# Fitting a minibinder to a recombinase domain

Our starting design is a helical minibinder of 91 residues. It lays its third and fourth helices along the C-terminal helix of its target, a resolvase/invertase-type recombinase catalytic domain-containing protein from Bacillota.

Target sequence: MAKTKILVLVKANPSPFAKEVLQYQEKLIRENIDLSKVTLCGTYRFIGKELNFNSFKESCIIQKIRARSIDQIMIISKNIISSDISVCNDFEYFCNHYGVDLIELSSLFQVMNEIIRILR

Starting design: SLTDELKKATEKAEKTTRRIAKREKNKEILEIAEKLKMHKDNATDDLEENIMQVLKTLEELVKFVKLFEEEEKEELVEIVQEIMEIYRKSQ

Predicted structure:
């Protein structure tokens, strides 16, 4: 049976800690992926206040969605798409039109990992 | 049952929290211990909601992490990992 094709998308606001924020998001998502069930097609890393799909990097994401070459985009939270919920909803609608599900990491795993991070 | 496993893990967290509260003479940490006891005693059949309530209370607790001894940090990590495994089993 063909494995689910996923793309991981991580984003951090510009700051001295942006790289660490990206690494943290990647770690959380990777720890909750079952590689026996999915094929990881790529990881897109962005530093900026808002995702801009007109840029080359973000345009490549749009091209993969339109090509129907992926099944899911995994993110920490829909907030990384935009602070404007209507933009987030429009993007999710666009993905769904091409058979791509936008998957947020379970909030329970996020809370559990944050608690552990603080204690260590 | 998974609910019983969660109650046991929550009780471990309560005992550790109460120990810290007593040593530090900290009323806020004592109130957190009482919340954990309440979650244990009032657990419902909605396991995911029960887990979320416990974790949100543990989020409150770890704001006091500078007061924890190393052994207590290790105990709390093990407890959260136990809760994580309970959640995975429920999926």
């Amino acid at each position: 049976m063909a494995k689910t094709k996923i793309l991981v998308l991580v984003k951090a606001n510009p700051s001295p800690f942006a790289k660490e924020v990206l690494q943290y998001q990647e770690k959380l998502i990777r720890e909750n992926i079952d590689l026996s069930k999915v094929t990881l097609c790529g990881t897109y890393r962005f530093i900026g206040k808002e995702l801009n799909f007109n840029s080359f990097k973000e345009s490549c994401i749009i091209q993969k969605i339109r090509a129907r070459s992926i099944d899911q985009i995994m993110i920490i939270s829909k907030n990384i798409i935009s602070s404007d919920i209507s933009v987030c909803n429009d993007f999710e609608y666009f993905c769904n039109h091409y058979g791509v599900d936008l998957i947020e990491l379970s909030s329970l795993f996020q809370v559990m990992n944050e608690i552990i991070r603080i204690l260590r | 049952s998974l609910t019983d496993e969660l109650k046991k893990a929550t009780e471990k967290a309560e005992k550790t929290t109460r120990r810290i509260a007593k040593r530090e003479k900290n009323k806020e940490i004592l109130e957190i211990a009482e919340k954990l006891k309440m979650h244990k005693d009032n657990a419902t059949d909605d396991l995911e909601e029960n887990i979320m309530q416990v974790l949100k209370t543990l989020e409150e607790l770890v704001k006091f992490v500078k007061l924890f001894e190393e052994e207590e940090k290790e105990e709390l990590v093990e407890i959260v990992q136990e809760i994580m495994e309970i959640y995975r089993k429920s999926q």

All structures and binding outcomes here are computer predictions, and none is measured.

At one end of the target's helix, Leu108 and Phe109 meet binder residues including Met52, Met84 and Tyr87. Midway, the target's Met112 touches the binder's Leu55 and Val80. At the far end, the target's Leu119 nestles among the binder's Val62, Val65, Phe68, Lys73, Leu76 and Val77. Every edit is to the binder, and each variant is built on, and compared with, the best design so far.

## Along the target's C-terminal helix

What's the verdict on lysine in place of both Glu31 and Arg88? Neutral: predicted binding is about the same. The binder's position 31 makes no lasting contact either way. Lys88 keeps arginine's contact with the target's Phe109 and adds a hydrogen bond to the backbone of the target's own Glu31, to no evident advantage.

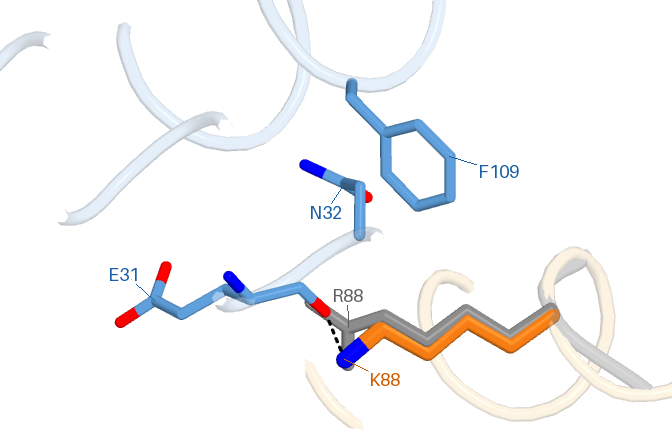
Lysine in place of Arg88, with the old side chain gray, the new one orange, and the target's Glu31, Asn32 and Phe109 blue. Only one of the repeated predictions is pictured each time, with dashes for its possible hydrogen bonds; some don't hold up in repeat predictions, and the text doesn't count them.

Is there any benefit from tryptophan in place of Val80 with isoleucine in place of Met84? None: predicted binding is far worse. The original pair covers the target's Phe109, Met112 and Ile116, whereas the variant cannot be reliably placed. Tryptophan may crowd this snug surface, though either edit could be responsible.

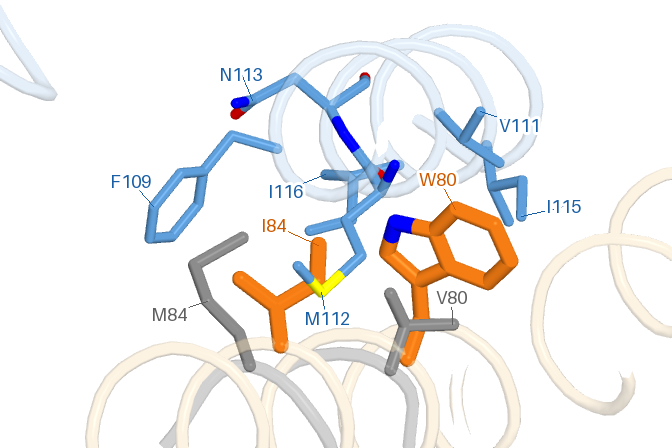
Tryptophan and isoleucine in place of Val80 and Met84, laid onto the earlier pose near the target's Phe109, Met112 and Ile116.

What happens to the bound state with valine in place of Glu48 and tryptophan in place of Val77? Its predicted stability hardly changes. Val48 only grazes the target's Leu108, while Trp77 leaves the target's Leu119, reaches Tyr24 and Ile116, and hydrogen-bonds to Glu20. The binder shifts, and its gains and losses may cancel.

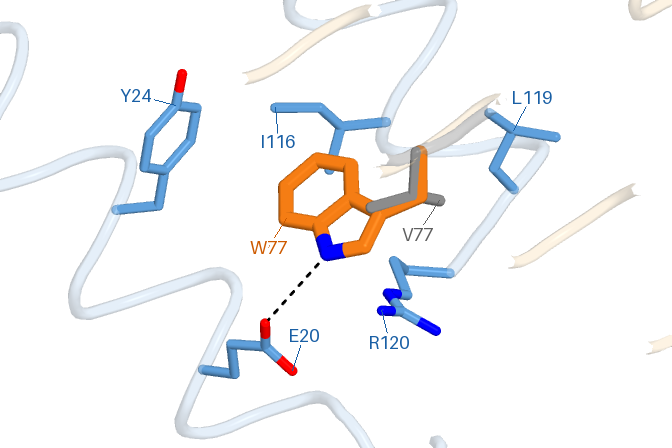
Tryptophan in place of Val77, with the target's Glu20, Tyr24, Ile116, Leu119 and Arg120.

Does a variant with isoleucine in place of Phe68 and leucine in place of Lys73 at least match the best design so far? No, its predicted binding falls far short. Both original residues lean on the target's Leu119, and no dependable arrangement emerges without them. Both replacements are hydrophobic, so shape may matter here too.

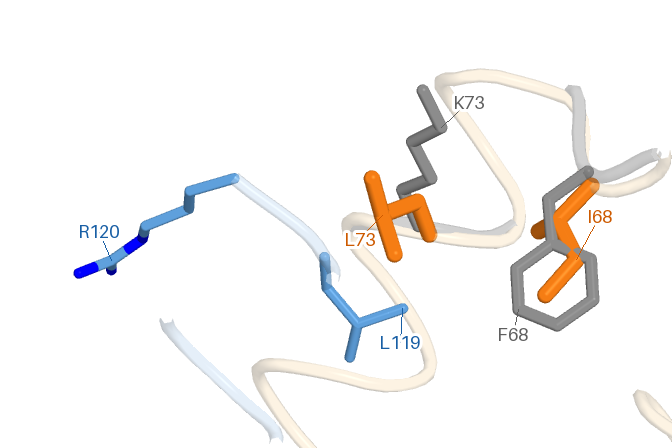
Isoleucine and leucine in place of Phe68 and Lys73, laid onto the earlier pose beside the target's Leu119 and Arg120.

With tyrosine in place of Leu55, does binding hold, rise or fall? It is predicted to fall. The ring keeps the target's Met112 but trades Val111 for Leu108, which the binder's Ile51 no longer touches. Losing Val111, or bringing a hydroxyl into this oily patch, may be the cost.

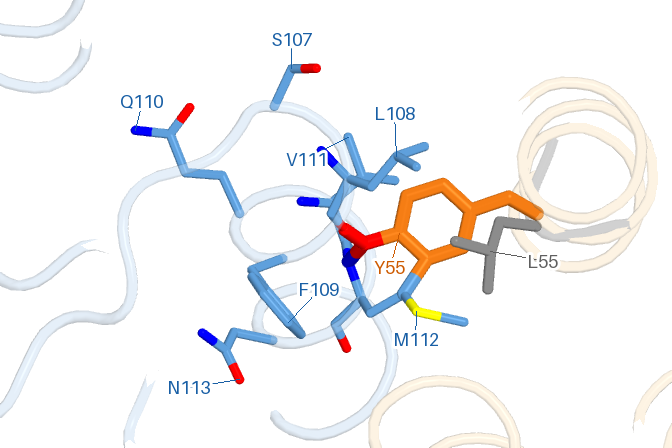
Tyrosine in place of Leu55, near the target's Leu108, Val111 and Met112.

How should we judge threonine in place of Val77? As neutral, with predicted binding essentially unchanged. Valine touches the target's Leu119 and Arg120, while the similarly sized threonine rests on Ile116, apparently a fair exchange.

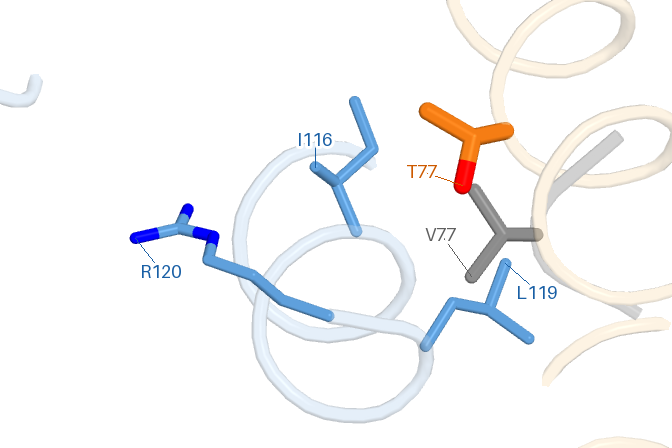
Threonine in place of Val77, beside the target's Ile116, Leu119 and Arg120.

Do we gain anything from phenylalanine in place of Leu55 and glycine in place of Arg88? No benefit is predicted, and no harm. As the binder shifts, Phe55 keeps the target's Val111 and Met112 and adds Leu108 and Ile115, while Gly88 gives up the target's Phe109. The edits may offset each other, or each matter little.

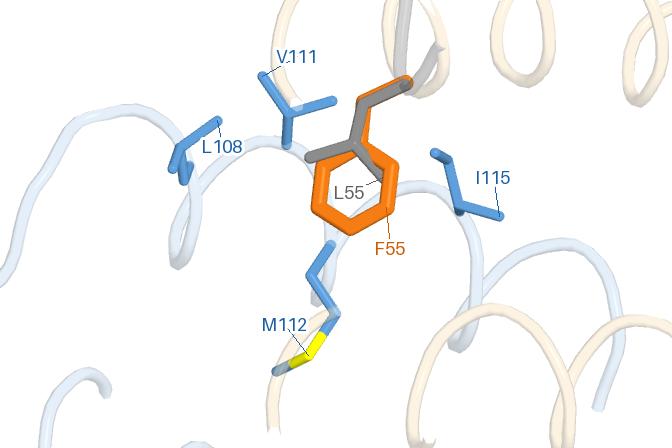
Phenylalanine in place of Leu55, with the target's Leu108, Val111, Met112 and Ile115.

How does the bound state respond to phenylalanine in place of Leu58 and glycine in place of Leu76? It is predicted to be greatly destabilised. Leu58 only brushes the target's Ile115, while Leu76 helps enclose the target's Leu119. Glycine removes that support and could loosen the helix, but with paired edits and no trustworthy pose, the cause stays open.

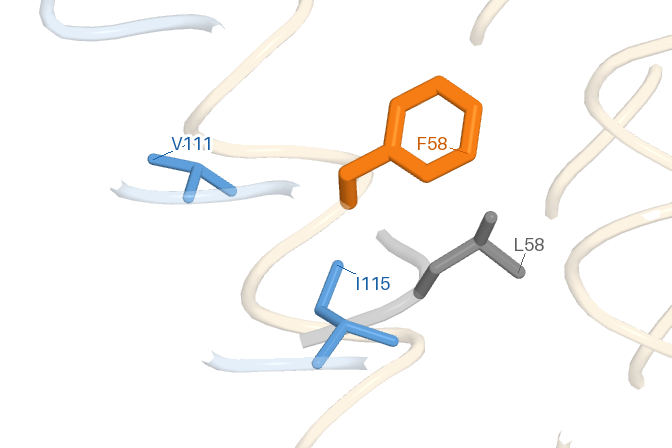
Phenylalanine in place of Leu58, laid onto the earlier pose by the target's Val111 and Ile115.

## The binder's third helix and its neighbours

The starting design still sets the bar, so does tyrosine in place of Glu48 clear it? Yes, it surpasses it in predicted binding and becomes the best design so far. Glutamate touches only the target's Leu108, while tyrosine also reaches Ile76, Ser77 and Asn79. The binder's Ile51 leaves Leu108, but its Glu49 now meets the target's Val21 and hydrogen-bonds to Asn13. The wider footprint plausibly explains the gain.

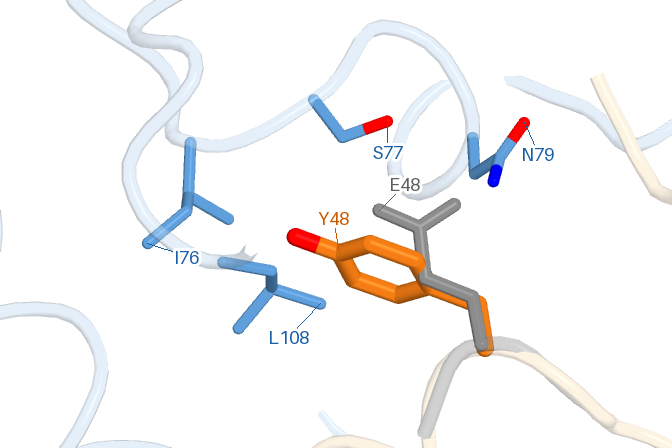
Tyrosine in place of Glu48, with the target's Ile76, Ser77, Asn79 and Leu108.

With tyrosine in place of Glu59 and methionine in place of Val65, do we retain, exceed or fall short of that binding? We fall far short, by prediction. In the Tyr48 design, Glu59 hydrogen-bonds to the target's Tyr24 and touches Val111 and Ile115, of which tyrosine keeps only Ile115. Met65 holds the target's Ile118 but loses Leu119. Either edit could matter.

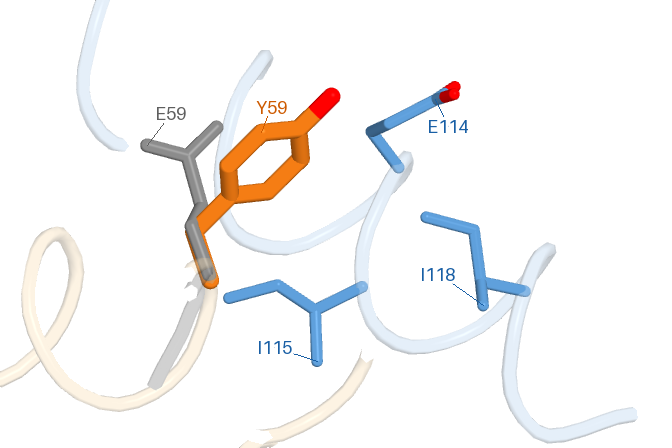
Tyrosine in place of Glu59, near the target's Glu114, Ile115 and Ile118.

What's the verdict on asparagine in place of Glu59 with alanine in place of Gln81? Unfavourable, with much weaker predicted binding. The shorter Asn59 also keeps only the target's Ile115, and contacts elsewhere with its Ser77 and Asn13 disappear. Gln81 scarcely reaches the target to begin with, so suspicion falls on position 59, without proof.

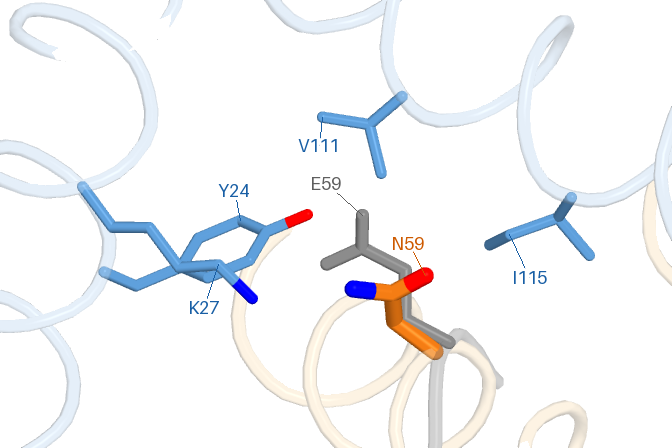
Asparagine in place of Glu59, with the target's Tyr24, Lys27, Val111 and Ile115.

Any benefit from lysine in place of Tyr48? None: it is a predicted liability. Lysine keeps the target's Leu108 but misses Ile76, Ser77 and Asn79, and hydrogen bonds to the target's Asn13 also vanish. New ones from the binder's Arg88 to the target's Glu31 backbone and Asn32 apparently cannot compensate.

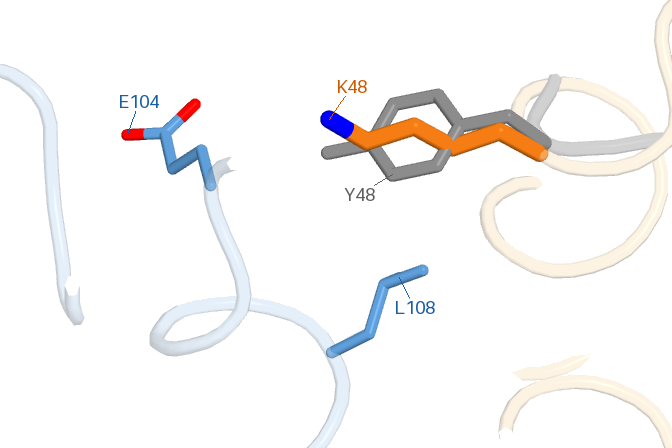
Lysine in place of Tyr48, near the target's Glu104 and Leu108.

How would you characterise the effect of leucine in place of Gln53? The modelled bound state is stabilised, and this edit is carried forward with Tyr48. Glutamine touches only the target's Val21, whereas leucine also covers Phe17 and Glu20, probably a better match for a largely nonpolar patch. The binder's His39 and Asn42 join in around Phe17, and its Lys56 reaches Glu20.

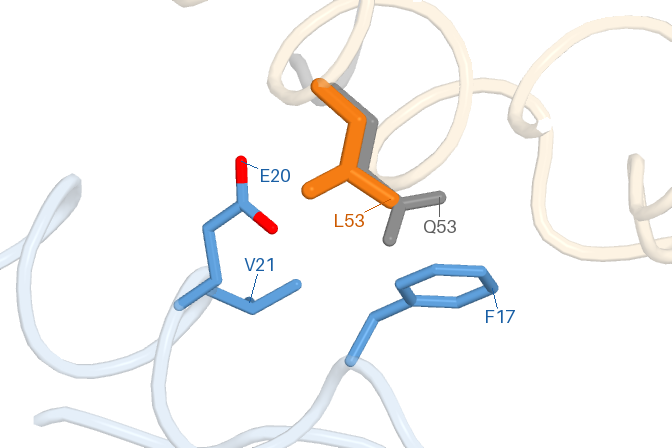
Leucine in place of Gln53, with the target's Phe17, Glu20 and Val21.

Does aspartate in place of Leu58, with leucine in place of Val80, meet this new standard? No, predicted binding is far poorer, and no convincing pose forms. Val80 fits against the target's Met112 and Ile116, where leucine may be too large. Leu58 hardly meets the target, so a charge there might instead disturb the binder's own fold.

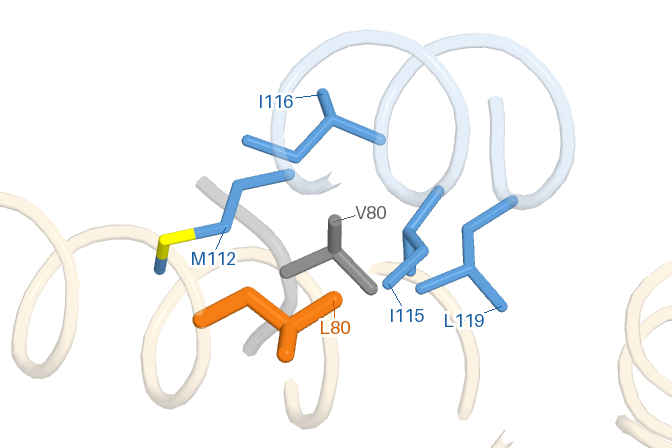
Leucine in place of Val80, near the target's Met112, Ile115, Ile116 and Leu119.

Is binding retained, raised or lowered by tyrosine in place of Met38 and valine in place of Leu55? Retained, the prediction says, so the best design so far stands. Tyr38 keeps the target's Phe17, and Val55 keeps the target's Leu108, Val111 and Met112. Contacts come and go elsewhere, but both replacements seem to do their predecessors' jobs.

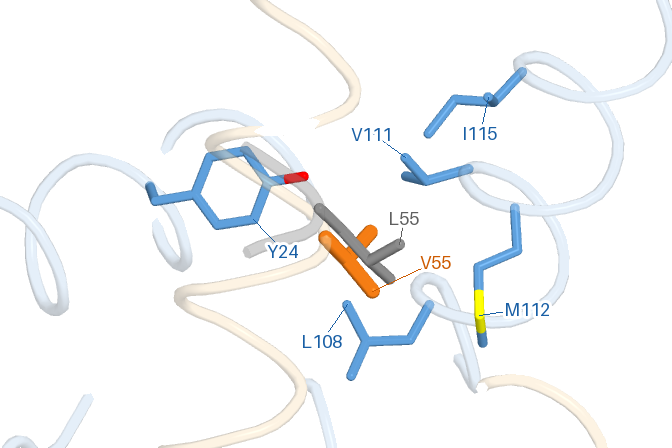
Valine in place of Leu55, with the target's Tyr24, Leu108, Val111, Met112 and Ile115.

## The target's loops and the edges of the interface

What should we make of asparagine in place of Glu49? It is unfavourable, weakening predicted binding. Glutamate lies against the target's Ala12, Asn13 and Val21 and hydrogen-bonds to the Asn13 backbone. Asparagine keeps only Val21, probably because it is too short to reach the loop.

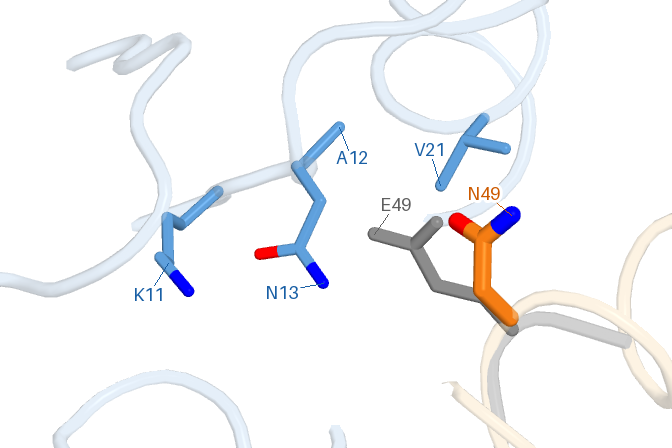
Asparagine in place of Glu49, with the target's Lys11, Ala12, Asn13 and Val21.

Is anything gained from glutamate in place of Tyr48 and threonine in place of Val77? Yes, a predicted benefit, and both edits are kept. Glu48 hydrogen-bonds to the target's Ser77, replacing tyrosine's bond to the Ile76 backbone, and the binder's Met52 now touches Ile76. Thr77 keeps the target's Ile116 but releases Leu119 and Arg120.

Notice that the starting design also has Glu48, without this bond, so reaching the loop may matter more than having a ring. Threonine is neutral on the starting design, but the background has changed, and neither edit can take sole credit.

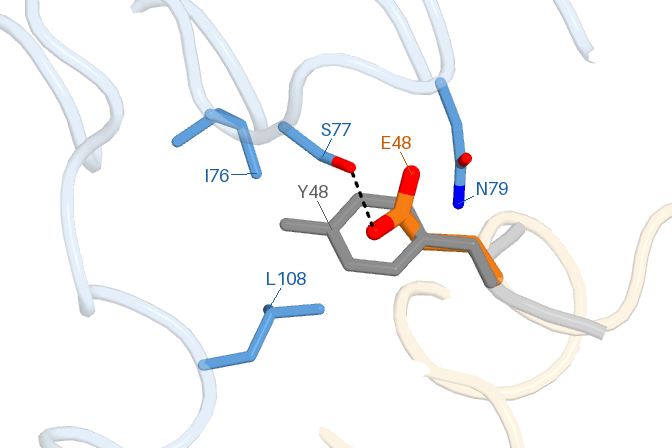
Glutamate in place of Tyr48, with the target's Ile76, Ser77, Asn79 and Leu108.

What does alanine in place of Val65 do to the bound state? Its predicted stability is about the same, and valine stays. Valine touches the target's Ile118 and Leu119, while alanine merely skims Ile118, suggesting that these particular contacts contribute little.

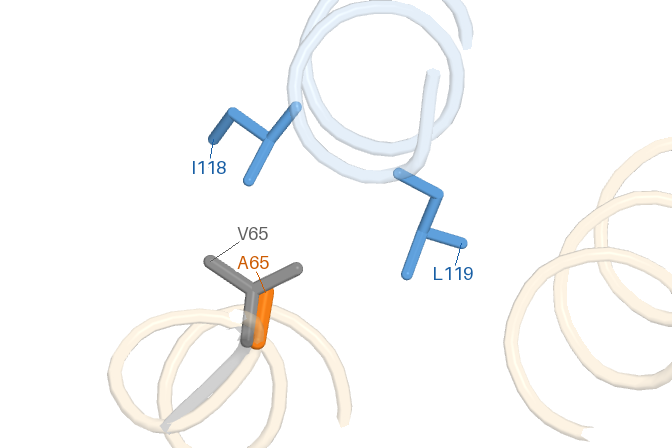
Alanine in place of Val65, beside the target's Ile118 and Leu119.

Can threonine in place of Glu49 with arginine in place of Leu53 equal the best design so far? No, predicted binding falls far below it. Neither replacement keeps a lasting hold on the target, where the originals span Ala12, Asn13, Phe17, Glu20 and Val21. Glu48's bond to the target's Ser77 goes too. Lost reach and a charge at a nonpolar patch could both contribute.

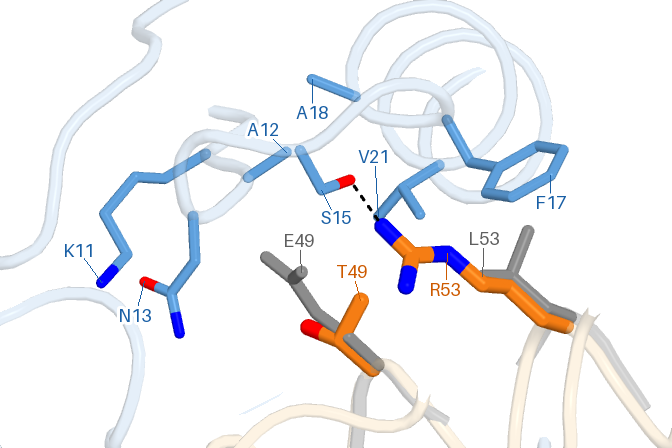
Threonine and arginine in place of Glu49 and Leu53, near the target's Ala12, Asn13, Phe17 and Val21.

## The whole interface

The best design overall has leucine in place of Gln53 and threonine in place of Val77, with position 48 back at glutamate. Its predicted binding is far better than the starting design's, and its interface is modelled with confidence.

Final design: SLTDELKKATEKAEKTTRRIAKREKNKEILEIAEKLKMHKDNATDDLEENIMLVLKTLEELVKFVKLFEEEEKEELTEIVQEIMEIYRKSQ

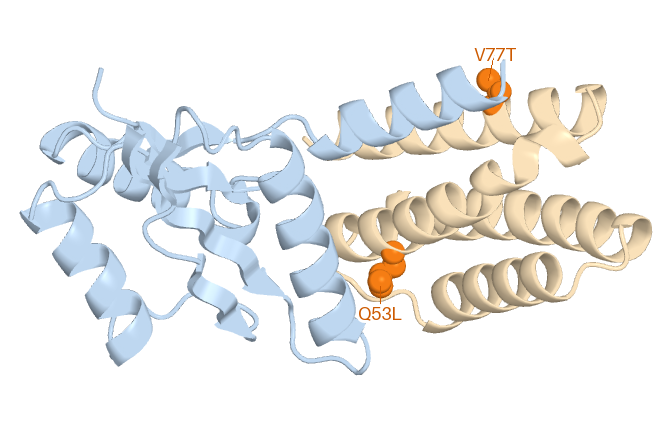
The final complex, with the target pale blue, the binder pale orange, and side chains that differ from the start as orange spheres.

So what does this target want? Along its C-terminal helix, the predictions favour a hydrophobic surface built from the binder's Leu55, Val62, Phe68, Leu76, Val80, Met84 and Tyr87. There is some latitude: binder position 55 accepts valine or phenylalanine in paired edits, 65 accepts alanine, and 77 accepts threonine.

Beyond that helix, they favour a nonpolar Leu53 against the target's Phe17 and Val21, and glutamates at binder positions 48, 49 and 59, long enough to hydrogen-bond to the target's Ser77, Asn13 backbone and Tyr24, respectively.

They disfavour lysine at binder position 48, asparagine at 49 and tyrosine at 55. With less certainty, because the edits come in pairs, they also argue against charge at 53 or 58, replacing Glu59, enlarging Val80, and disturbing Phe68, Lys73 and Leu76 around the target's Leu119.